Interviewer: The binder covers a patch of strands, loops and neighbouring helices on an HPr-rel-A system PqqD family peptide chaperone from Betaproteobacteria.

The target is: MPIPPDLMPRRAADLEIRDVPEGFVVYDPARDRLHVLNGSATFVLECCDGATRVDELPALLAAAFRLDANPVAEVDACLERLMTEGLLVDAGASART

The starting minibinder is: MKEETREKLERLAEEYPDDPEAFVEAVKEAYEGGEIEVDSIAELGRFLFKLIDSGRPEGMEKYVLELLMELEKGLGKPIRRI

Computed backbone of the complex, before any changes:
């Protein structure tokens, strides 16, 4: 299923995150899993605050990393993995409860 | 994580308060020698988060991933990479 361009994901609750030179190390207590995020995944996770549309992310990543073109495919793959692992959630669903 | 392992790791962290590289090497040696037993990468990771927060050893964040990747093969629930 393609990710809707107007989705505004946010970080799952209660993630424990620490900065390391490689990016983030993230502990997910709900699943008892440890993750390592590279620089792109780290940036995407930080940008997803429940108020940033996914279609804004490629330009934000390009600006932050001084890329010549918007990395749409990389962002899409990153979002799919973060959502599949449960590190990002749909803020709209959470906000309704 | 076993209490003996936690106590040993804490003592090692205190022994090398300004030398995270020496701490990492000491942990690797203790693990290889059977002196400590680690059965979850997530539990090791949470312990290392506490060391980062305490700053003892100072600069621990630089070596966290190295240590986790080194011990990952023998531990349950491997690190997931994104």
């Amino acid at each position: 299923m393609p990710i809707p361009p107007d989705l505004m994901p946010r970080r799952a609750a209660d993630l424990e995150i620490r900065d390391v030179p490689e990016g983030f190390v993230v502990y997910d207590p709900a699943r008892d899993r440890l993750h390592v995020l590279n620089g792109s995944a780290t940036f995407v996770l930080e940008c997803c605050d429940g108020a940033t549309r996914v279609d804004e992310l490629p330009a934000l990543l390009a600006a932050a990393f001084r890329l010549d073109a918007n990395p749409v495919a990389e962002v899409d793959a990153c979002l799919e993995r973060l959502m599949t692992e449960g590190l990002l959630v749909d803020a709209g669903a959470s906000a309704r409860t | 994580m076993k209490e003996e392992t936690r106590e040993k790791l804490e003592r090692l962290a205190e022994e090398y308060p300004d030398d995270p590289e020496a701490f990492v090497e000491a942990v690797k040696e203790a693990y290889e020698g059977g002196e400590i037993e680690v059965d979850s990468i997530a539990e090791l990771g949470r312990f290392l988060f506490k060391l980062i927060d305490s700053g003892r050893p100072e600069g621990m964040e630089k070596y966290v991933l190295e240590l986790l990747m080194e011990l990952e093969k023998g531990l349950g629930k491997p690190i997931r990479r994104i």

How do they meet?

Designer: The binder's terminal strand pairs with the backbone of target L34, V36 and N38, while its third and fourth helices cover the adjacent sheet. Every structure and outcome here is computed, and none rests on a binding measurement. Each candidate edits the best binder so far, the parent sequence.

Interviewer: What about F49V, E61L, K62M and K77Y?

Designer: Binder F49 rests on target E16, R18, V25 and Y27, E61 and K62 graze target P21, and K77 forms a salt bridge with target D32. The candidate is a much poorer predicted binder. It has no reliable placement, perhaps because both ring and bridge disappear.

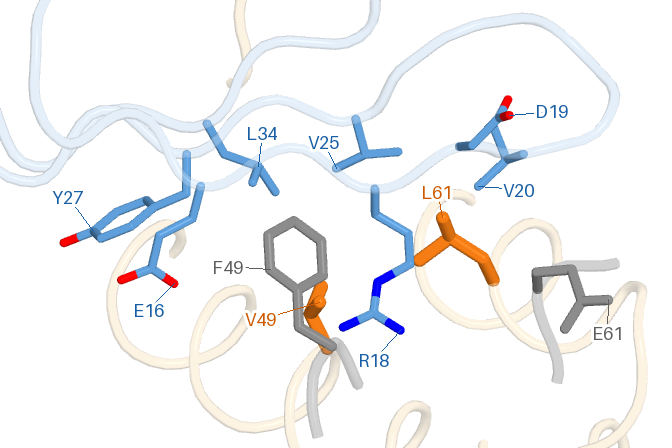
F49V and E61L near target R18, V25 and Y27, with old side chains gray, new ones orange and target residues blue. Each close-up shows one of several predicted models, with close polar atoms joined by dashes; some don't hold up in repeat predictions, and the text doesn't count them.

Interviewer: And F49L, E61K, L65Q and I82F?

Designer: Besides positions 49 and 61, this changes L65, against target E22 and V36, and strand residue I82, against target L37, A41 and L82. It is a poorer predicted binder. F82 reaches further, but L49 loses target E16 and Y27, and Q65 loses target V36, which may outweigh that gain.

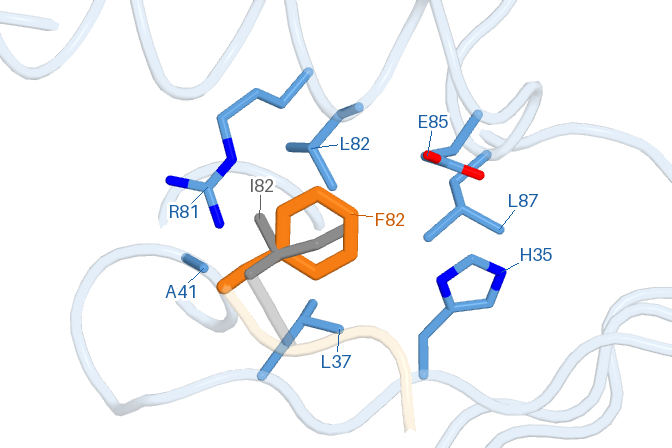
I82F among target H35, L37, L82 and L87.

Interviewer: How do D53L, L65F, K77R and P78V fare?

Designer: D53 and K77 pair with target R18 and D32, L65 meets target V36, and P78 skims target L34. The result is a far poorer predicted binder, with no dependable arrangement. Removing the arginine's acidic partner is one possible cause.

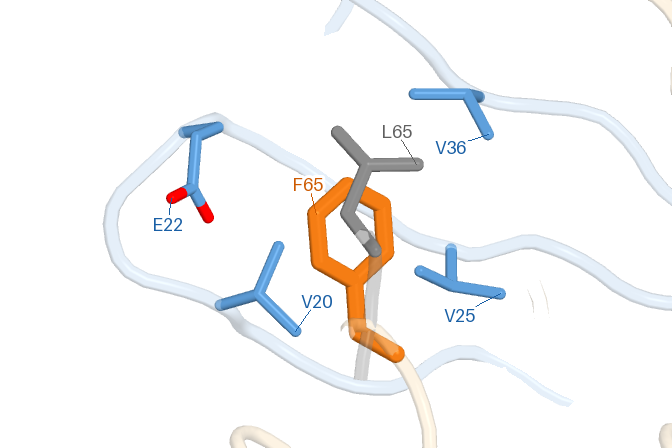
L65F beside target V20, E22, V25 and V36.

Interviewer: What of K62Q and L68E, in the fourth helix?

Designer: K62 brushes target P21, and L68 lies against target L34. These make a much poorer predicted binder that finds no clear seat. Burying a carboxylate against leucine is probably costly.

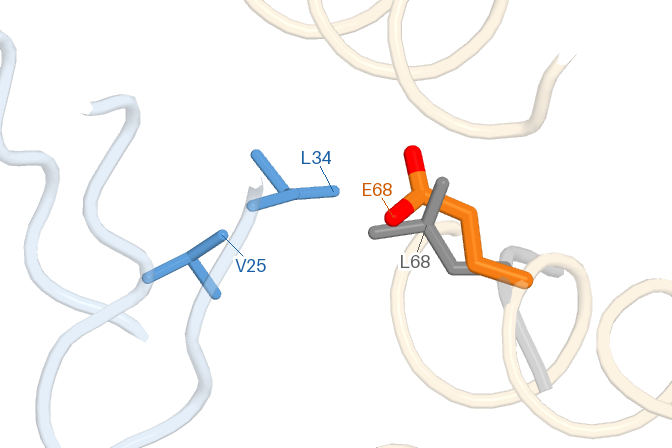
L68E overlaid on the parent's pose, near target V25 and L34.

Interviewer: Suppose the edits are I41L, G45L, R80G and R81L?

Designer: I41 and G45 graze target L34, and binder R81 grazes target V36. R80 bridges to target E85, close to the positive target R33. This is a far poorer predicted binder. L45 and L81 gain hydrophobic contacts and the backbone pairing survives, but glycine loses the side-chain contacts and may loosen the strand.

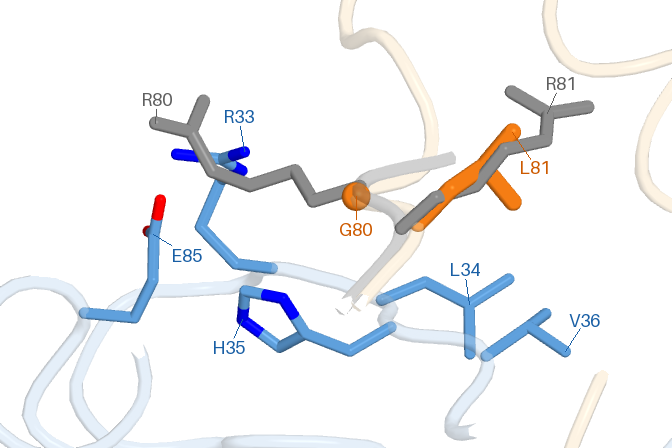
R80G and R81L beside target R33, H35, V36 and E85.

Interviewer: And F49L, E61Y, R81F and I82W?

Designer: F49 covers the target's sheet and I82 meets target L37, while binder E61 and R81 make only glancing contact. A much poorer predicted binder results, without a trustworthy placement. The large rings may crowd the strand's end while leucine covers less sheet.

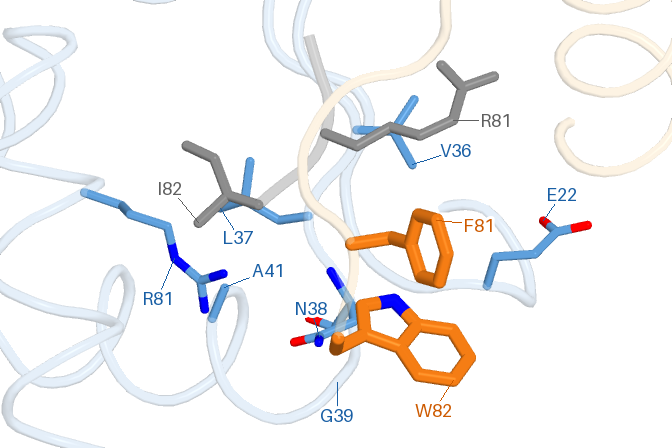
I82W and R81F overlaid on the parent's pose, near target V36, L37 and N38.

Interviewer: What happens with T5V, A42S, G45A and L65F?

Designer: T5 has no lasting contact, A42 meets target Y27, G45 skims target L34, and L65 touches target E22 and V36. It is about as good a predicted binder, so the parent sequence stays. F65 adds target V20 and V25, S42 bonds to target D32, and A45 meets target Y27. Position 65 apparently tolerates a ring.

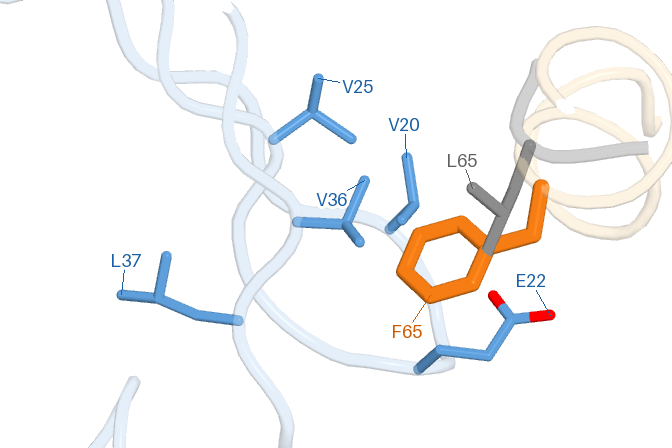
L65F among target V20, E22, V25 and V36.

Interviewer: And T5Y, A22E, A42S and K62L?

Designer: T5 and A22 are off the interface, A42 touches target Y27, and K62 brushes target P21. This gives a poorer predicted binder. S42 shifts to hydrogen-bond with the backbone of target D32 and L34, and L62 rests on target P21. Contacts lost by binder F49, I52 and L65 may cost more.

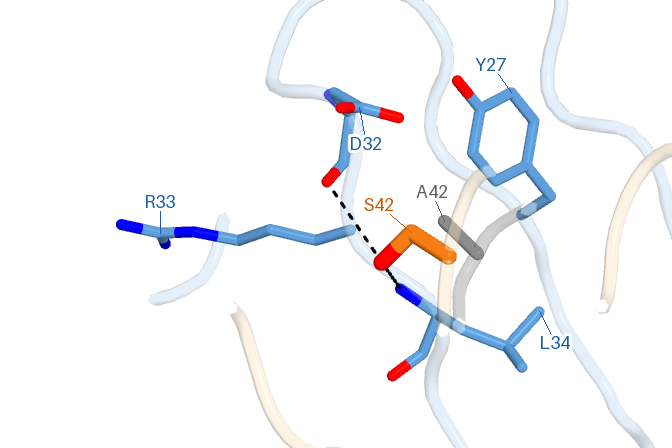
A42S near target Y27, D32, R33 and L34.

Interviewer: How about D53S, L68S, R81E and I82V?

Designer: D53 pairs with target R18, L68 covers target L34, binder R81 skims target V36, and I82 meets target L37. The candidate is a much poorer predicted binder. Its placement is uncertain, plausibly because a salt bridge goes and hydrophobic side chains shrink.

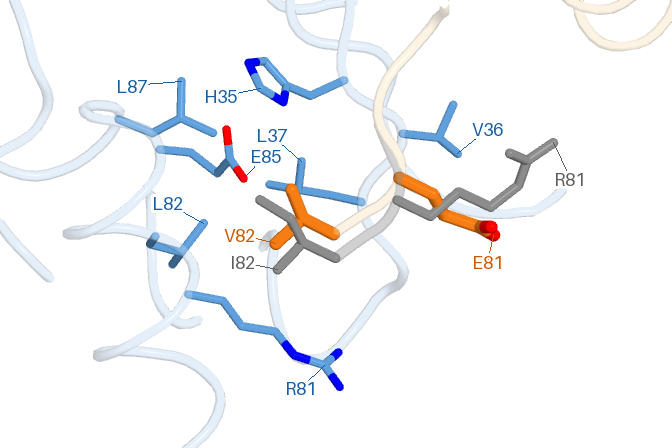
I82V and R81E near target V36, L37 and L82.

Interviewer: What do D53Q, L65I, K77A and I79F do?

Designer: D53 and K77 hold salt bridges, L65 meets target V36, and loop residue I79 lies along target L34, H35 and V36. They yield a far poorer predicted binder with no settled position. Losing both bridges could explain it, as could crowding at 79.

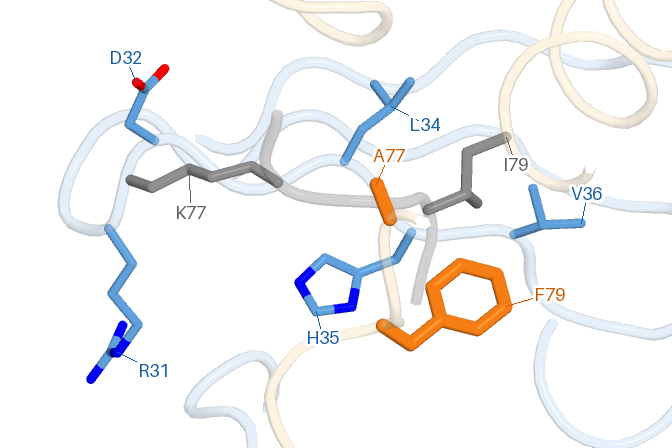
I79F and K77A overlaid on the parent's pose, near target D32, L34 and V36.

Interviewer: And A22E, I41V, K50R and R80V?

Designer: A22 and K50 lack steady contacts, I41 grazes target L34, and R80 lies against target R33, H35 and E85. This is a better predicted binder and becomes the parent sequence. V80 keeps those neighbours and the backbone pairing, though not the salt bridge. Valine suits strands and removes the repulsion with target R33, a likely benefit, although no edit is isolated.

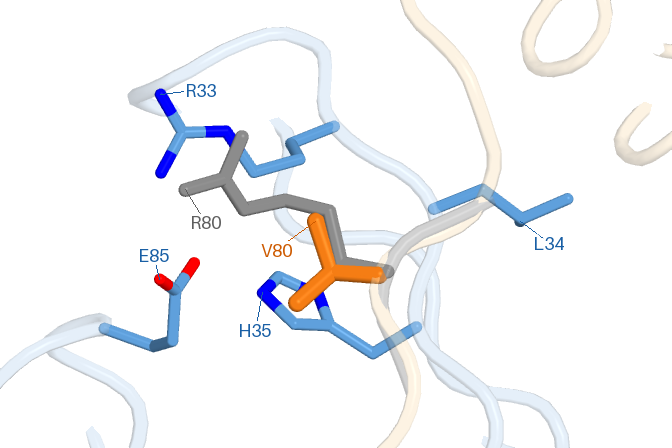
R80V beside target R33, H35 and E85.

Interviewer: What about R46E and V64R?

Designer: R46, in the third helix, leans on target Y27, and V64, in the fourth, skims target V20. The pair makes a much poorer predicted binder, with no convincing placement. Glutamate may repel target E16, and arginine may fit badly beside valine.

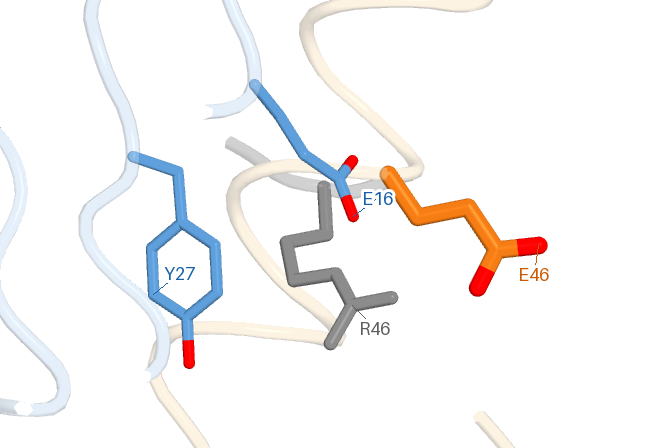
R46E near target E16 and Y27.

Interviewer: And V80H with R81E?

Designer: V80 touches target R33, H35 and E85, and binder R81 has a backbone hydrogen bond to the target's own R81. It is a poorer predicted binder. The backbone bonds persist, but H80 loses target E85, and binder I79 loses target L34 and H35. Histidine may fit this strand less well.

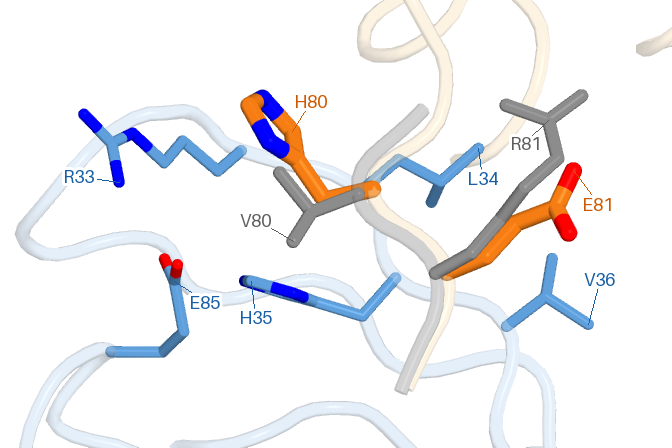
V80H and R81E near target R33, H35 and E85.

Interviewer: How do R46Y and K77E fare?

Designer: R46 rests on target Y27, while K77 now only brushes target D32. A poorer predicted binder comes out. Y46 touches target E16 and Y27, and E77 bridges to target R33, but binder F49, I52 and L65 each lose contact, suggesting the helices sit less well.

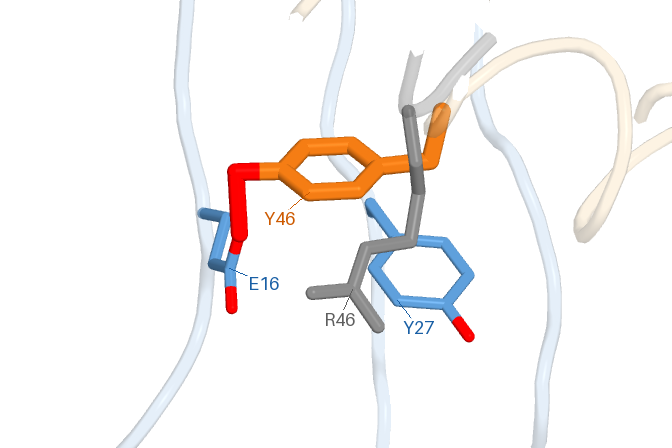
R46Y beside target E16 and Y27.

Interviewer: What of A42R and V80I?

Designer: A42 meets target Y27, and V80 lies against target R33, H35 and E85. This is neither a clearly better nor a poorer predicted binder, and is not kept. R42 adds a backbone bond to target D32, and I80 preserves the strand pairing, consistent with a preference for beta-branched side chains.

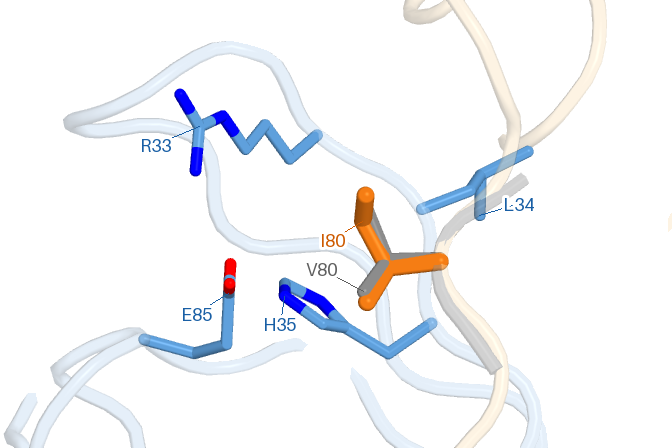
V80I near target R33, H35 and E85.

Interviewer: And Y31F, A42G, P57L and E61M?

Designer: Y31 and P57 are off the interface, A42 touches target Y27, and E61 grazes target D19, V20 and P21. The edits give a better predicted binder and are all carried forward. M61 settles against target R18, V20 and V25, G42 makes little contact, and binder S40 hydrogen-bonds to target D32. Methionine plausibly suits the valines better than glutamate, though the credit may be shared.

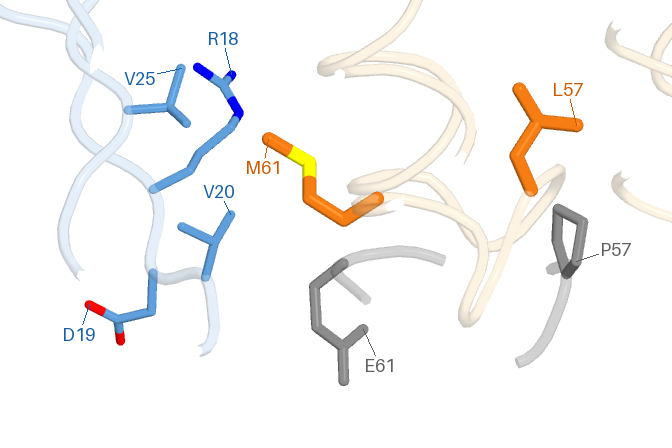
E61M and P57L, with target R18, D19, V20 and V25.

Interviewer: What happens with Y63D and G76K?

Designer: Neither Y63, in the fourth helix, nor G76, in the following loop, steadily touches the target. The candidate is a better predicted binder and the new parent sequence. The replacements make no steady contact either, so contacts do not explain the gain.

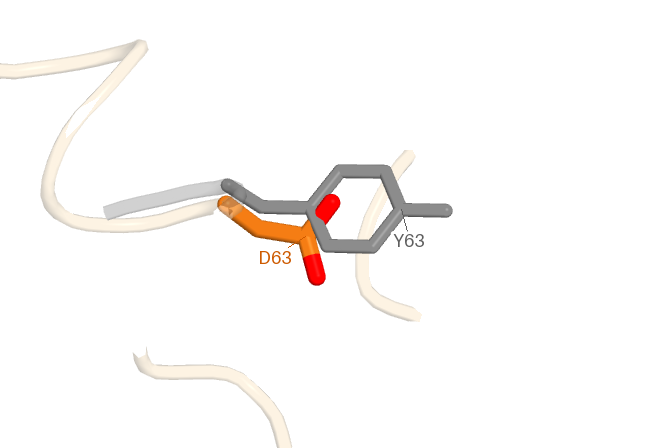
Y63D, with no target residue near enough to draw.

Interviewer: And M69S with R81T?

Designer: M69, in the fourth helix, covers target V36, and binder R81 has its backbone bond to target R81. This is a much poorer predicted binder. T81 keeps that bond, but S69 loses contact, so uncovering the valine is the likelier cause.

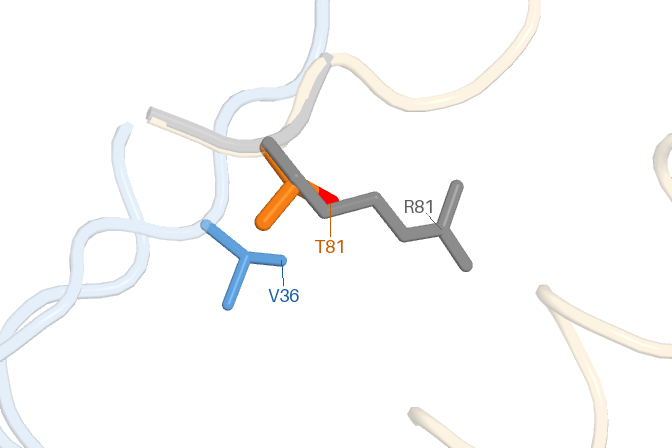
R81T beside target V36.

Interviewer: Which design comes out best overall?

Designer: The one carrying A22E, Y31F, I41V, A42G, K50R, P57L, E61M, Y63D, G76K and R80V. It is a far better predicted binder than the start, with a confidently modelled interface.

Its sequence is: MKEETREKLERLAEEYPDDPEEFVEAVKEAFEGGEIEVDSVGELGRFLFRLIDSGRLEGMMKDVLELLMELEKGLKKPIVRI

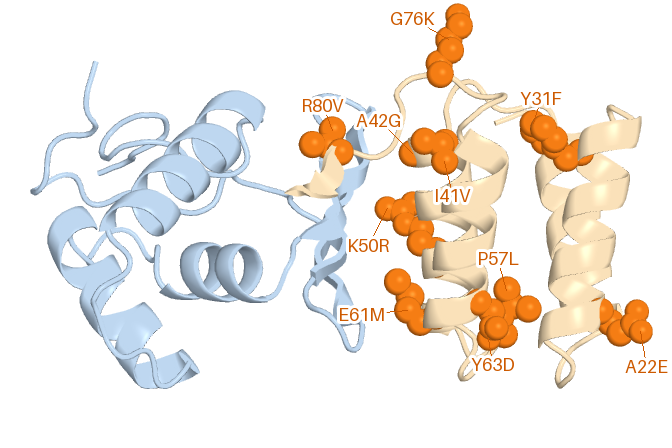
The final complex, with the target pale blue, the binder pale orange and side chains changed from the start as orange spheres.

Interviewer: What does this target want from a binder?

Designer: The predictions favor a strand paired with target L34, V36 and N38, with valine or isoleucine at binder position 80 and isoleucine at 82. They favor hydrophobic cover from binder F49, M61, L65, M69 and I79 over target V20, V25, L34 and V36. Around that patch, charges are complementary: binder R46 and R50 with target E16, binder D53 with target R18, and binder K77 with target D32.

Because the edits come in groups, rules for single positions are inferences. Still, the predictions argue against shrinking binder F49, putting polar residues at 65, 68 or 69, using glycine or histidine at 80, and removing or reversing the charges at 46, 53 and 77.